# Fitting an antibody to a plasmid stabilization protein

The surface covered by this antibody was a mostly helical face of a plasmid stabilization system protein from Bacillota. It mixed aromatic and aliphatic side chains with acidic and polar ones, bordered by a strand and a loop near the C terminus.

Target sequence: MQEYKVILTWEAVYDITQIAEYIETKFGRERADQFQYDIQQEIEKLGYQTERFLKTQLFYRNYAIHKKPFSPSIIFYVKIEFTDEIHVLRVLREERNWEKMLEKQQKYTYPE

Starting antibody Fv: VH: QVQLQESGPGLVKPSETLSLTCTVSGFSVSSHALHWVRQAPGKGLEWLGVILIFDLKYYNTPFTSRLTISVDTSKNQFSLKLSSVTAADTAVYYCARVGSRAFEHWGQGTLVTVSS VL: EIVLTQSPDFQSVTPKEKVTITCRASQSVDSLLHWYQQKPDQSPKLLIKHASTLASGIPSRFSGSGSGTDFTLTINSLEAEDAATYYCQQSFSQPLTFGQGTKLEIK

The two are predicted to dock like this:
């Protein structure tokens, strides 16, 4: 069974960190730790899930941006078949204007 | 109140391993990006590396073979180990937490001198 | 690696005057450029984040501007307590880098 290597962009890492900081401030450390664990599990699943999630109308380079719900947030990623990689681009709140944010994002940076 | 506090030996012999701990309070080490930065006496600031969410680690290029950054969530601490030190590694070492991609919180710093 | 070059390296300034410090990046960092103040024997302190956003608790006499490669920190009406070394820092790409620093002294 083929697995995809899951790679996080700087933008995605800081999105998650910002959400975790918000949760810790509003609801305490235990809730923030649970969020971190839960989203880590969902991101890791992207590498071996056979399910397809909805495509957005947006592209990063030539790759369609997909969205995976993680209420109240959405995980945005692209699948790069050539290298067997999944790149998590952003993790944004459902109520934000994420379509405009993604549309304006012309490039992503990587920790490595 | 967010606080970071560096601790460790102030003197390390050449060729040995420098080991520092940052104890944090007011936040969880697992939910934040945590950095090490150093400053040689009379010099500027030098970024060493970061430990991110999910135990992701990135080290500045000169340190990739010598540096280890790790987290102990049960103690709410993160640490730095720098192997094979020389006098060039003498510096004040800071731990720092990122907020909105900027270093919003810093420890007080701890001086480590590498000398025989 | 993105090199940040500050100007000037050192400046002696009369109180109440306007001070301008520049930071030039070797390639675009968009708006991901931050400014820190460091007094002797103290940790750095965040002044400006994202080129122009004043950090919490920082006096309004501090301001920042710029994007891409050219950035400016401005201190309007310098106070004696502003004597310090100032650093710019980019968070656009790894490795994170600092400028070489600008030392301000009060005449």
């Amino acid at each position: 069974m083929q697995e995809y290597k899951v790679i996080l962009t700087w933008e995605a890492v800081y999105d998650i960190t910002q959400i975790a900081e918000y949760i810790e401030t509003k609801f305490g450390r235990e809730r923030a730790d649970q969020f971190q664990y839960d989203i880590q599990q969902e991101i890791e699943k992207l590498g071996y899930q056979t399910e397809r999630f909805l495509k957005t109308q947006l592209f990063y380079r030539n790759y369609a941006i997909h969205k995976k719900p993680f209420s109240p947030s959405i995980i945005f990623y692209v699948k790069i078949e050539f290298t067997d990689e999944i790149h998590v681009l952003r993790v944004l709140r459902e109520e934000r204007n994420w379509e405009k944010m993604l549309e304006k994002q012309q490039k992503y940076t990587y920790p490595e | 109140q967010v606080q970071l506090q560096e601790s460790g030996p102030g003197l390390v012999k050449p060729s040995e391993t420098l080991s520092l701990t940052c104890t944090v309070s007011g936040f969880s080490v697992s939910s934040h990006a945590l950095h090490w930065v150093r400053q040689a006496p009379g010099k500027g600031l030098e970024w060493l590396g970061v430990i991110l969410i999910f135990d992701l680690k990135y080290y500045n290029t000169p340190f990739t073979s010598r540096l280890t950054i790790s987290v102990d969530t049960s103690k709410n601490q993160f640490s730095l180990k720098l192997s094979s030190v020389t006098a060039a590694d003498t510096a004040v070492y800071y731990c720092a937490r990122v907020g909105s991609r900027a270093f919003e919180h810093w420890g007080q710093g701890t001086l480590v001198t590498v000398s025989s | 690696e993105i090199v940040l070059t500050q100007s000037p390296d050192f400046q002696s300034v009369t109180p109440k005057e306007k001070v301008t410090i520049t930071c030039r990046a070797s390639q675009s960092v968009d708006s991901l450029l931050h400014w820190y103040q460091q007094k002797p024997d103290q940790s750095p302190k965040l002044l400006i984040k994202h080129a122009s956003t004043l950090a919490s608790g920082i006096p309004s006499r501090f301001s920042g501007s710029g994007s891409g490669t050219d950035f400016t920190l401005t201190i309007n009406s310098l106070e004696a307590e502003d004597a310090a070394t100032y650093y710019c820092q980019q968070s656009f790409s790894q490795p994170l880098t600092f400028g070489q620093g600008t030392k301000l002294e009060i005449k």

Antibody residues carry H: for the heavy chain or L: for the light chain, and target residues have no prefix. Numbering runs sequentially along each chain rather than following an antibody scheme. However plausible, all structures and binding effects here were computed, not measured.

A script chose the mutations and applied them to the template, the best design so far. The first template had no reliably modelled position on the target.

## 1. Variant at H:101

The predicted outcome of R to W at position H:101 was a loss in target engagement. The mutation replaced a flexible, positive side chain in CDR-H3 with a bulky aromatic one. Neither design could be placed reliably, so contacts offered no explanation.

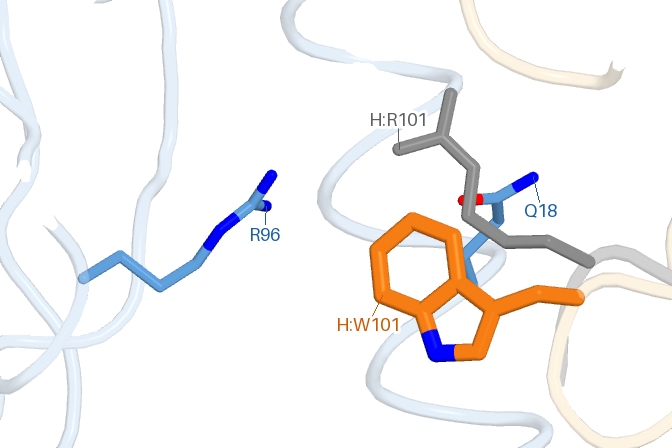
R to W at position H:101 near target Q18 and R96, with the old binder laid onto the new pose, the old side chain gray, the new one orange and target residues blue. Here and below, any dashes link polar atoms that lie close in one sampled model; the text follows the consensus of the predictions, so the two can differ.

## 2. Variant at H:53

After I to P at position H:53, predicted affinity was reduced. Proline restricts the backbone and might have distorted CDR-H2, but there was no dependable pose to check this against.

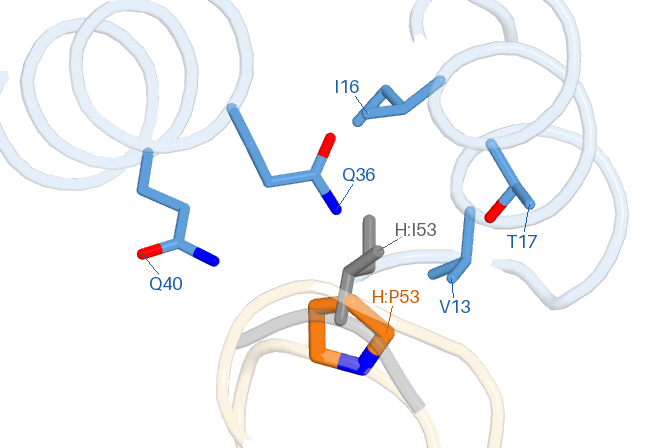
I to P at position H:53, with target V13, I16 and T17.

## 3. Variant at H:28 and H:101

The binder was changed by S to L at position H:28 and R to K at position H:101. What followed was weaker predicted binding. CDR-H1 became more hydrophobic while CDR-H3 kept its charge, but the binding mode, and with it the cause, remained unresolved.

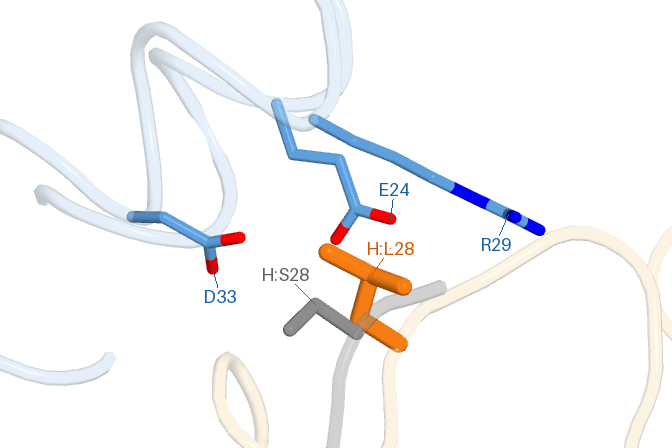
S to L at position H:28, with target E24, R29 and D33.

## 4. Variant at H:30 and H:54

The variant with S to N at position H:30 and F to I at position H:54 was expected to bind worse. It enlarged a polar side chain and removed an aromatic ring, again without a trustworthy pose. The starting design remained the template.

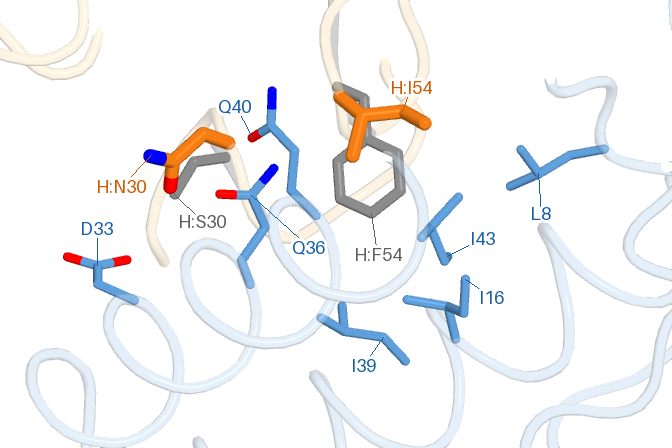
S to N at position H:30 and F to I at position H:54, with target I16, D33, Q36 and Q40.

## 5. Variant at H:31 and H:100

The computed outcome of S to L at position H:31 and S to N at position H:100 was improved engagement. A well-defined pose emerged, with H:L31 in CDR-H1 resting against E24, A32 and Q36. H:N100 made no lasting target contact. Leucine may have supplied missing nonpolar surface, though an indirect effect of asparagine on CDR-H3 was also possible. Both mutations entered the template.

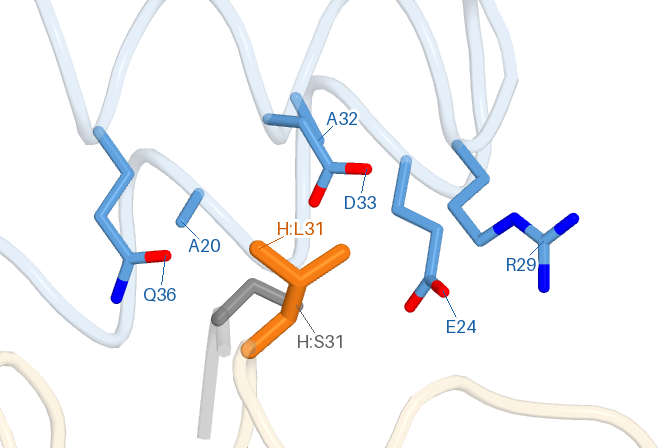
S to L at position H:31, with target E24, A32 and Q36.

## 6. Variant at H:31 and H:54

After L to H at position H:31 and F to S at position H:54, modelled affinity fell. H:H31 kept leucine's neighbours, added A20 and R29, and hydrogen-bonded to D33. However, H:F54 had nestled among L8, I16, Q36, I39 and Q40, and serine held none of them. The pose shifted, and the H:S30 backbone lost its hydrogen bond to Q36. Uncovering that partly hydrophobic patch may have outweighed the gains.

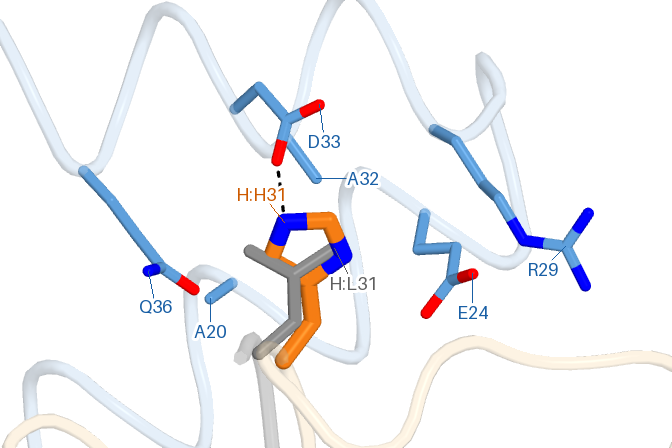
L to H at position H:31, with target A20, R29 and D33.

## 7. Variant at H:52 and H:54

The binder received L to H at position H:52 and F to L at position H:54, with essentially no net effect on predicted binding. H:H52 retained W10 and V13 and reached Y14, while H:L54 kept only Q40, and H:Y58 left P111. The added contact with an aromatic ring perhaps offset these losses. The template was unchanged.

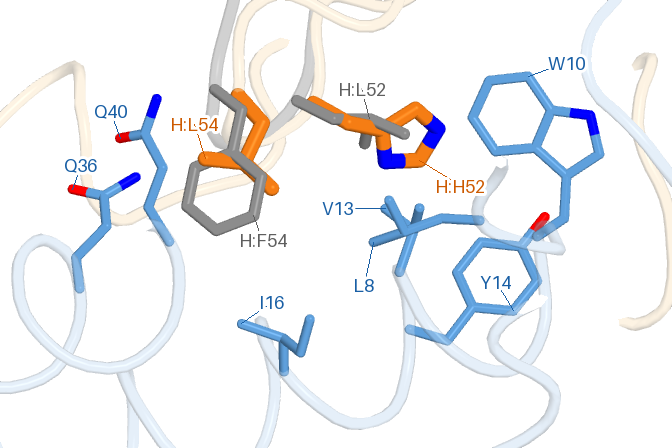
L to H at position H:52 and F to L at position H:54, with target W10, V13, Y14 and Q40.

## 8. Variant at H:31 and L:94

The variant with L to S at position H:31 and Q to L at position L:94 was predicted to bind far worse. H:L31 had covered E24, A32 and Q36, and L:Q94 in CDR-L3 had leaned on W10. Now the antibody could no longer be placed with confidence. That echoed the earlier designs with serine at H:31, although the light-chain mutation could have contributed.

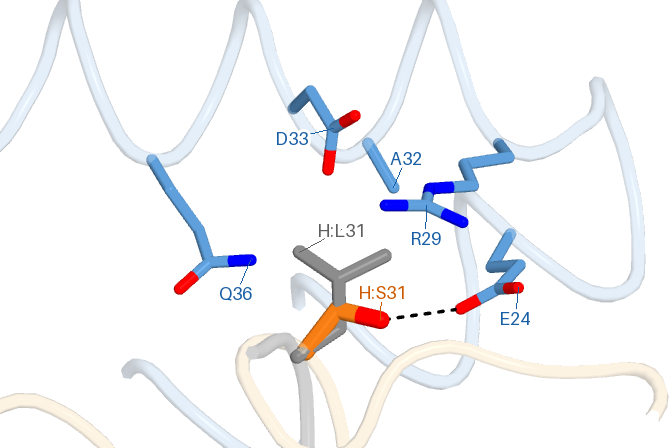
L to S at position H:31, with target E24, A32 and Q36.

## 9. Variant at H:53 and H:56

The modelled outcome of I to Q at position H:53 and L to I at position H:56 was a loss in engagement. H:Q53 traded hydrophobic contact with V13 and I16 for a hydrogen bond to T17. H:I56 settled against L8 and P111, where leucine had only grazed L8. Since polar groups already bond with water, the new hydrogen bond may have been poor compensation for the lost packing.

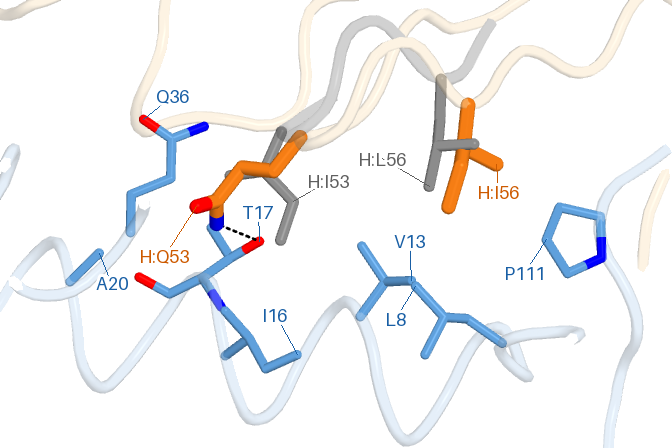
I to Q at position H:53 and L to I at position H:56, with target L8, V13, I16, T17 and P111.

## 10. Variant at H:101 and L:94

After R to T at position H:101 and Q to K at position L:94, predicted affinity dropped sharply. H:R101 had lain against Y14 and L:Q94 against W10, and no reliable pose survived their replacement. Arginine and glutamine end in flat groups that suit aromatic faces, so either loss could have mattered.

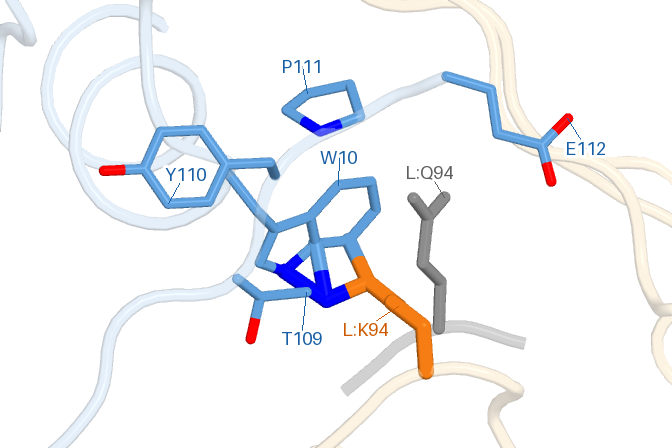
Q to K at position L:94, with target W10, T109 and P111.

## 11. Variant at H:28 and H:33

The binder was changed by S to T at position H:28 and A to V at position H:33. What followed was a large gain in predicted binding. H:T28 stayed against R29 and hydrogen-bonded to E24 through its side chain, where serine had used its backbone. H:V33 pressed against W10 and Y14, whereas alanine had merely brushed Y14. These small branched side chains plausibly tightened the fit of CDR-H1, though their contributions could not be separated. Both were carried forward.

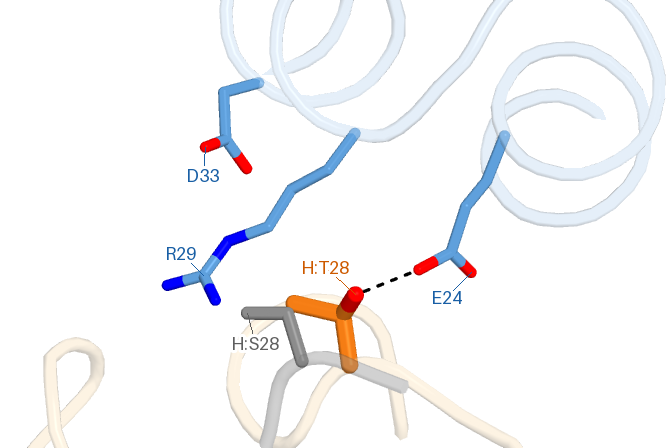
S to T at position H:28, with target E24, R29 and D33.

## 12. Variant at H:31 and H:32

The variant with L to W at position H:31 and H to G at position H:32 was expected to bind about as well as the template. Leucine had contacted A20, E24 and Q36. Tryptophan spread across T17, A20, E21, E24, R29 and A32, and its backbone hydrogen-bonded to T17. Glycine gave up histidine's contacts with T17 and E21, and backbone hydrogen bonds from H:S30 to Q36 and H:T73 to R29 disappeared. Gains and losses apparently cancelled, and neither mutation was kept.

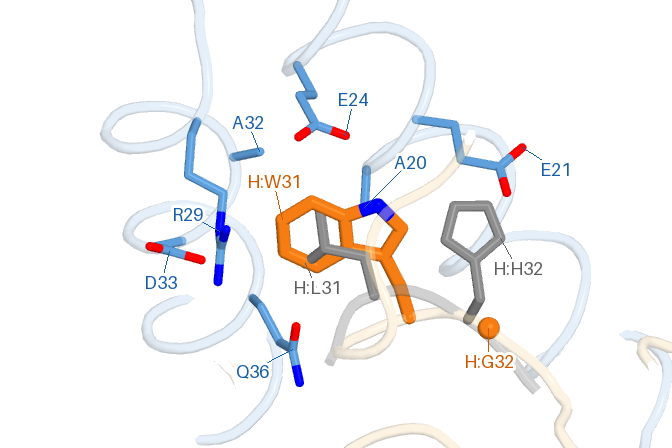
L to W at position H:31 and H to G at position H:32, with target A20, E21, E24 and R29.

## 13. Variant at H:98

The predicted outcome of V to A at position H:98 was improved engagement. Valine in CDR-H3 had sat against Y14, which alanine scarcely reached. Elsewhere, L:F92 gained contact with K107, and H:R101 lost a salt bridge to E11. These contacts did not clearly explain the gain, though a smaller residue may have eased crowding. This variant became the template.

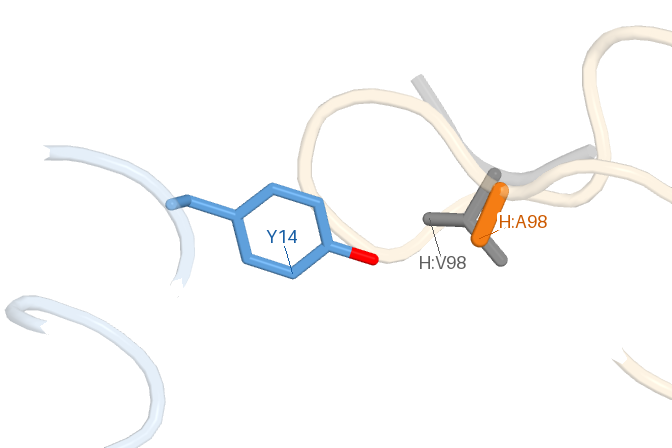
V to A at position H:98, with target Y14.

## 14. Variant at H:32 and H:53

After H to N at position H:32 and I to P at position H:53, computed affinity was reduced. Histidine had covered T17 and E21, but asparagine only skimmed T17. Proline met T17 in place of isoleucine's V13, I16 and Q36. Although H:L52 gained P111, H:L31 lost E24 and H:F54 lost I43, suggesting a looser fit across the helices.

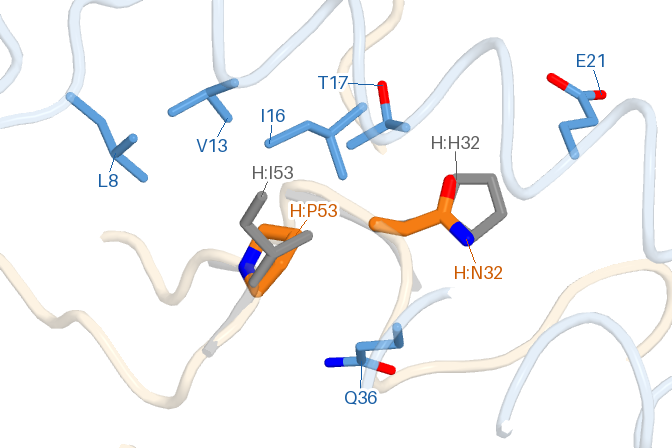
H to N at position H:32 and I to P at position H:53, with target V13, I16, T17 and E21.

## 15. Variant at L:92

The binder received F to Y at position L:92, with little net effect on modelled binding. The ring stayed against T109 but lost K107, suggesting that this edge of the interface tolerated an added hydroxyl. The template kept phenylalanine.

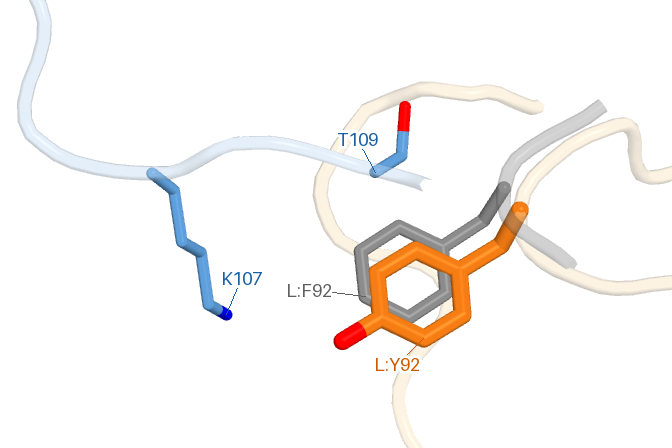
F to Y at position L:92, with target K107 and T109.

## 16. Variant at H:31 and H:54

The variant with L to K at position H:31 and F to S at position H:54 was predicted to bind far worse. Lysine kept A20, left E24 and Q36, and reached A32. It formed a salt bridge with D33 but brought its positive charge close to R29. Serine retained only a glancing contact with Q40, abandoning L8, I16, Q36, I39 and I43. Charge repulsion and lost hydrophobic burial may both have hurt.

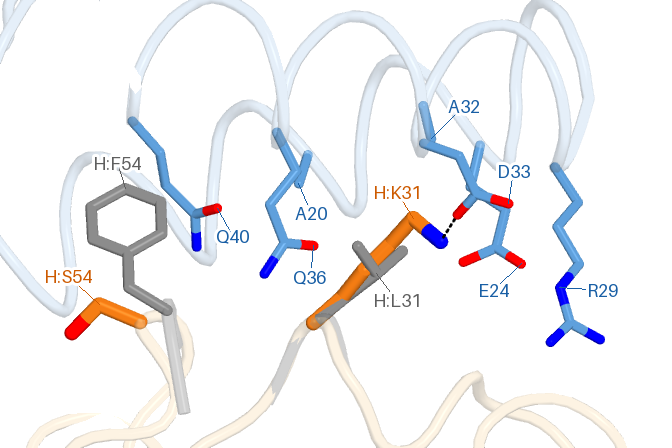
L to K at position H:31 and F to S at position H:54, with target R29, D33 and Q40.

## 17. Variant at H:56

The computed outcome of L to I at position H:56 was essentially unchanged engagement. Both side chains only grazed L8, while H:L52 gained P111 and L:F92 lost K107. The mutation was not kept. Although tested here on a later template, its neutrality pointed to glutamine at H:53 as the likelier problem in variant 9.

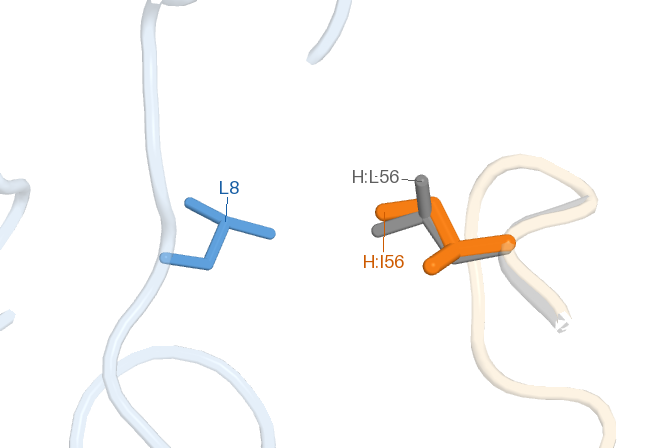
L to I at position H:56, with target L8.

## The overall design

Variant 13 was the best design: VH: QVQLQESGPGLVKPSETLSLTCTVSGFTVSLHVLHWVRQAPGKGLEWLGVILIFDLKYYNTPFTSRLTISVDTSKNQFSLKLSSVTAADTAVYYCARAGNRAFEHWGQGTLVTVSS VL: EIVLTQSPDFQSVTPKEKVTITCRASQSVDSLLHWYQQKPDQSPKLLIKHASTLASGIPSRFSGSGSGTDFTLTINSLEAEDAATYYCQQSFSQPLTFGQGTKLEIK

It carried S to T at position H:28, S to L at position H:31, A to V at position H:33, V to A at position H:98 and S to N at position H:100. Its interface was confidently modelled, and its predicted binding was far better than that of the starting antibody.

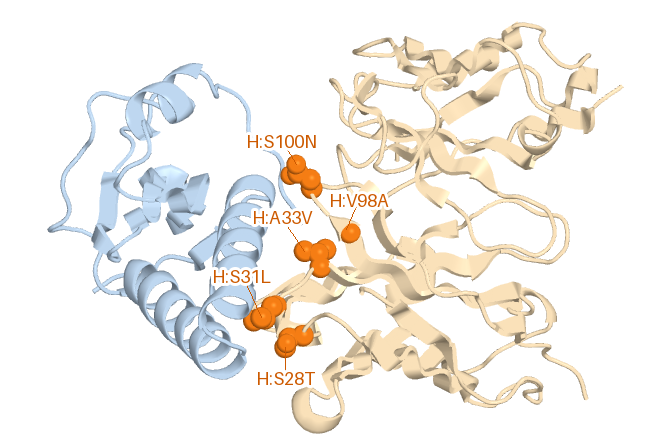
The whole final complex, with the target pale blue, the binder pale orange and side chains that differ from the start as orange spheres.

## What this target wants from a binder

The predictions favored close, largely nonpolar packing against the helices. In CDR-H1, that meant a sizeable uncharged residue such as leucine at H:31, near A20, E24 and Q36. The largest gain came from pairing threonine at H:28, hydrogen-bonded to E24, with valine at H:33 against W10 and Y14. In CDR-H2, the models favored isoleucine at H:53 over V13 and I16, and a large hydrophobic residue such as phenylalanine at H:54 among L8, I16, I39 and I43.

In CDR-H3, they favored a small alanine at H:98 and arginine at H:101, which lay against W10 and Y14 and hydrogen-bonded to T109. L:Q94 hydrogen-bonded to the P111 backbone. Salt bridges joined H:R97 to E21 and L:D30 to K107, though neither was tested by mutation.

The predictions argued against serine at H:31 or H:54, lysine at H:31 beside R29, proline or glutamine at H:53, and replacing H:R101 or L:Q94, with most of that evidence coming from paired mutations. Variants that gained a hydrogen bond or salt bridge while giving up hydrophobic packing at H:53 or H:54 were consistently predicted to bind worse.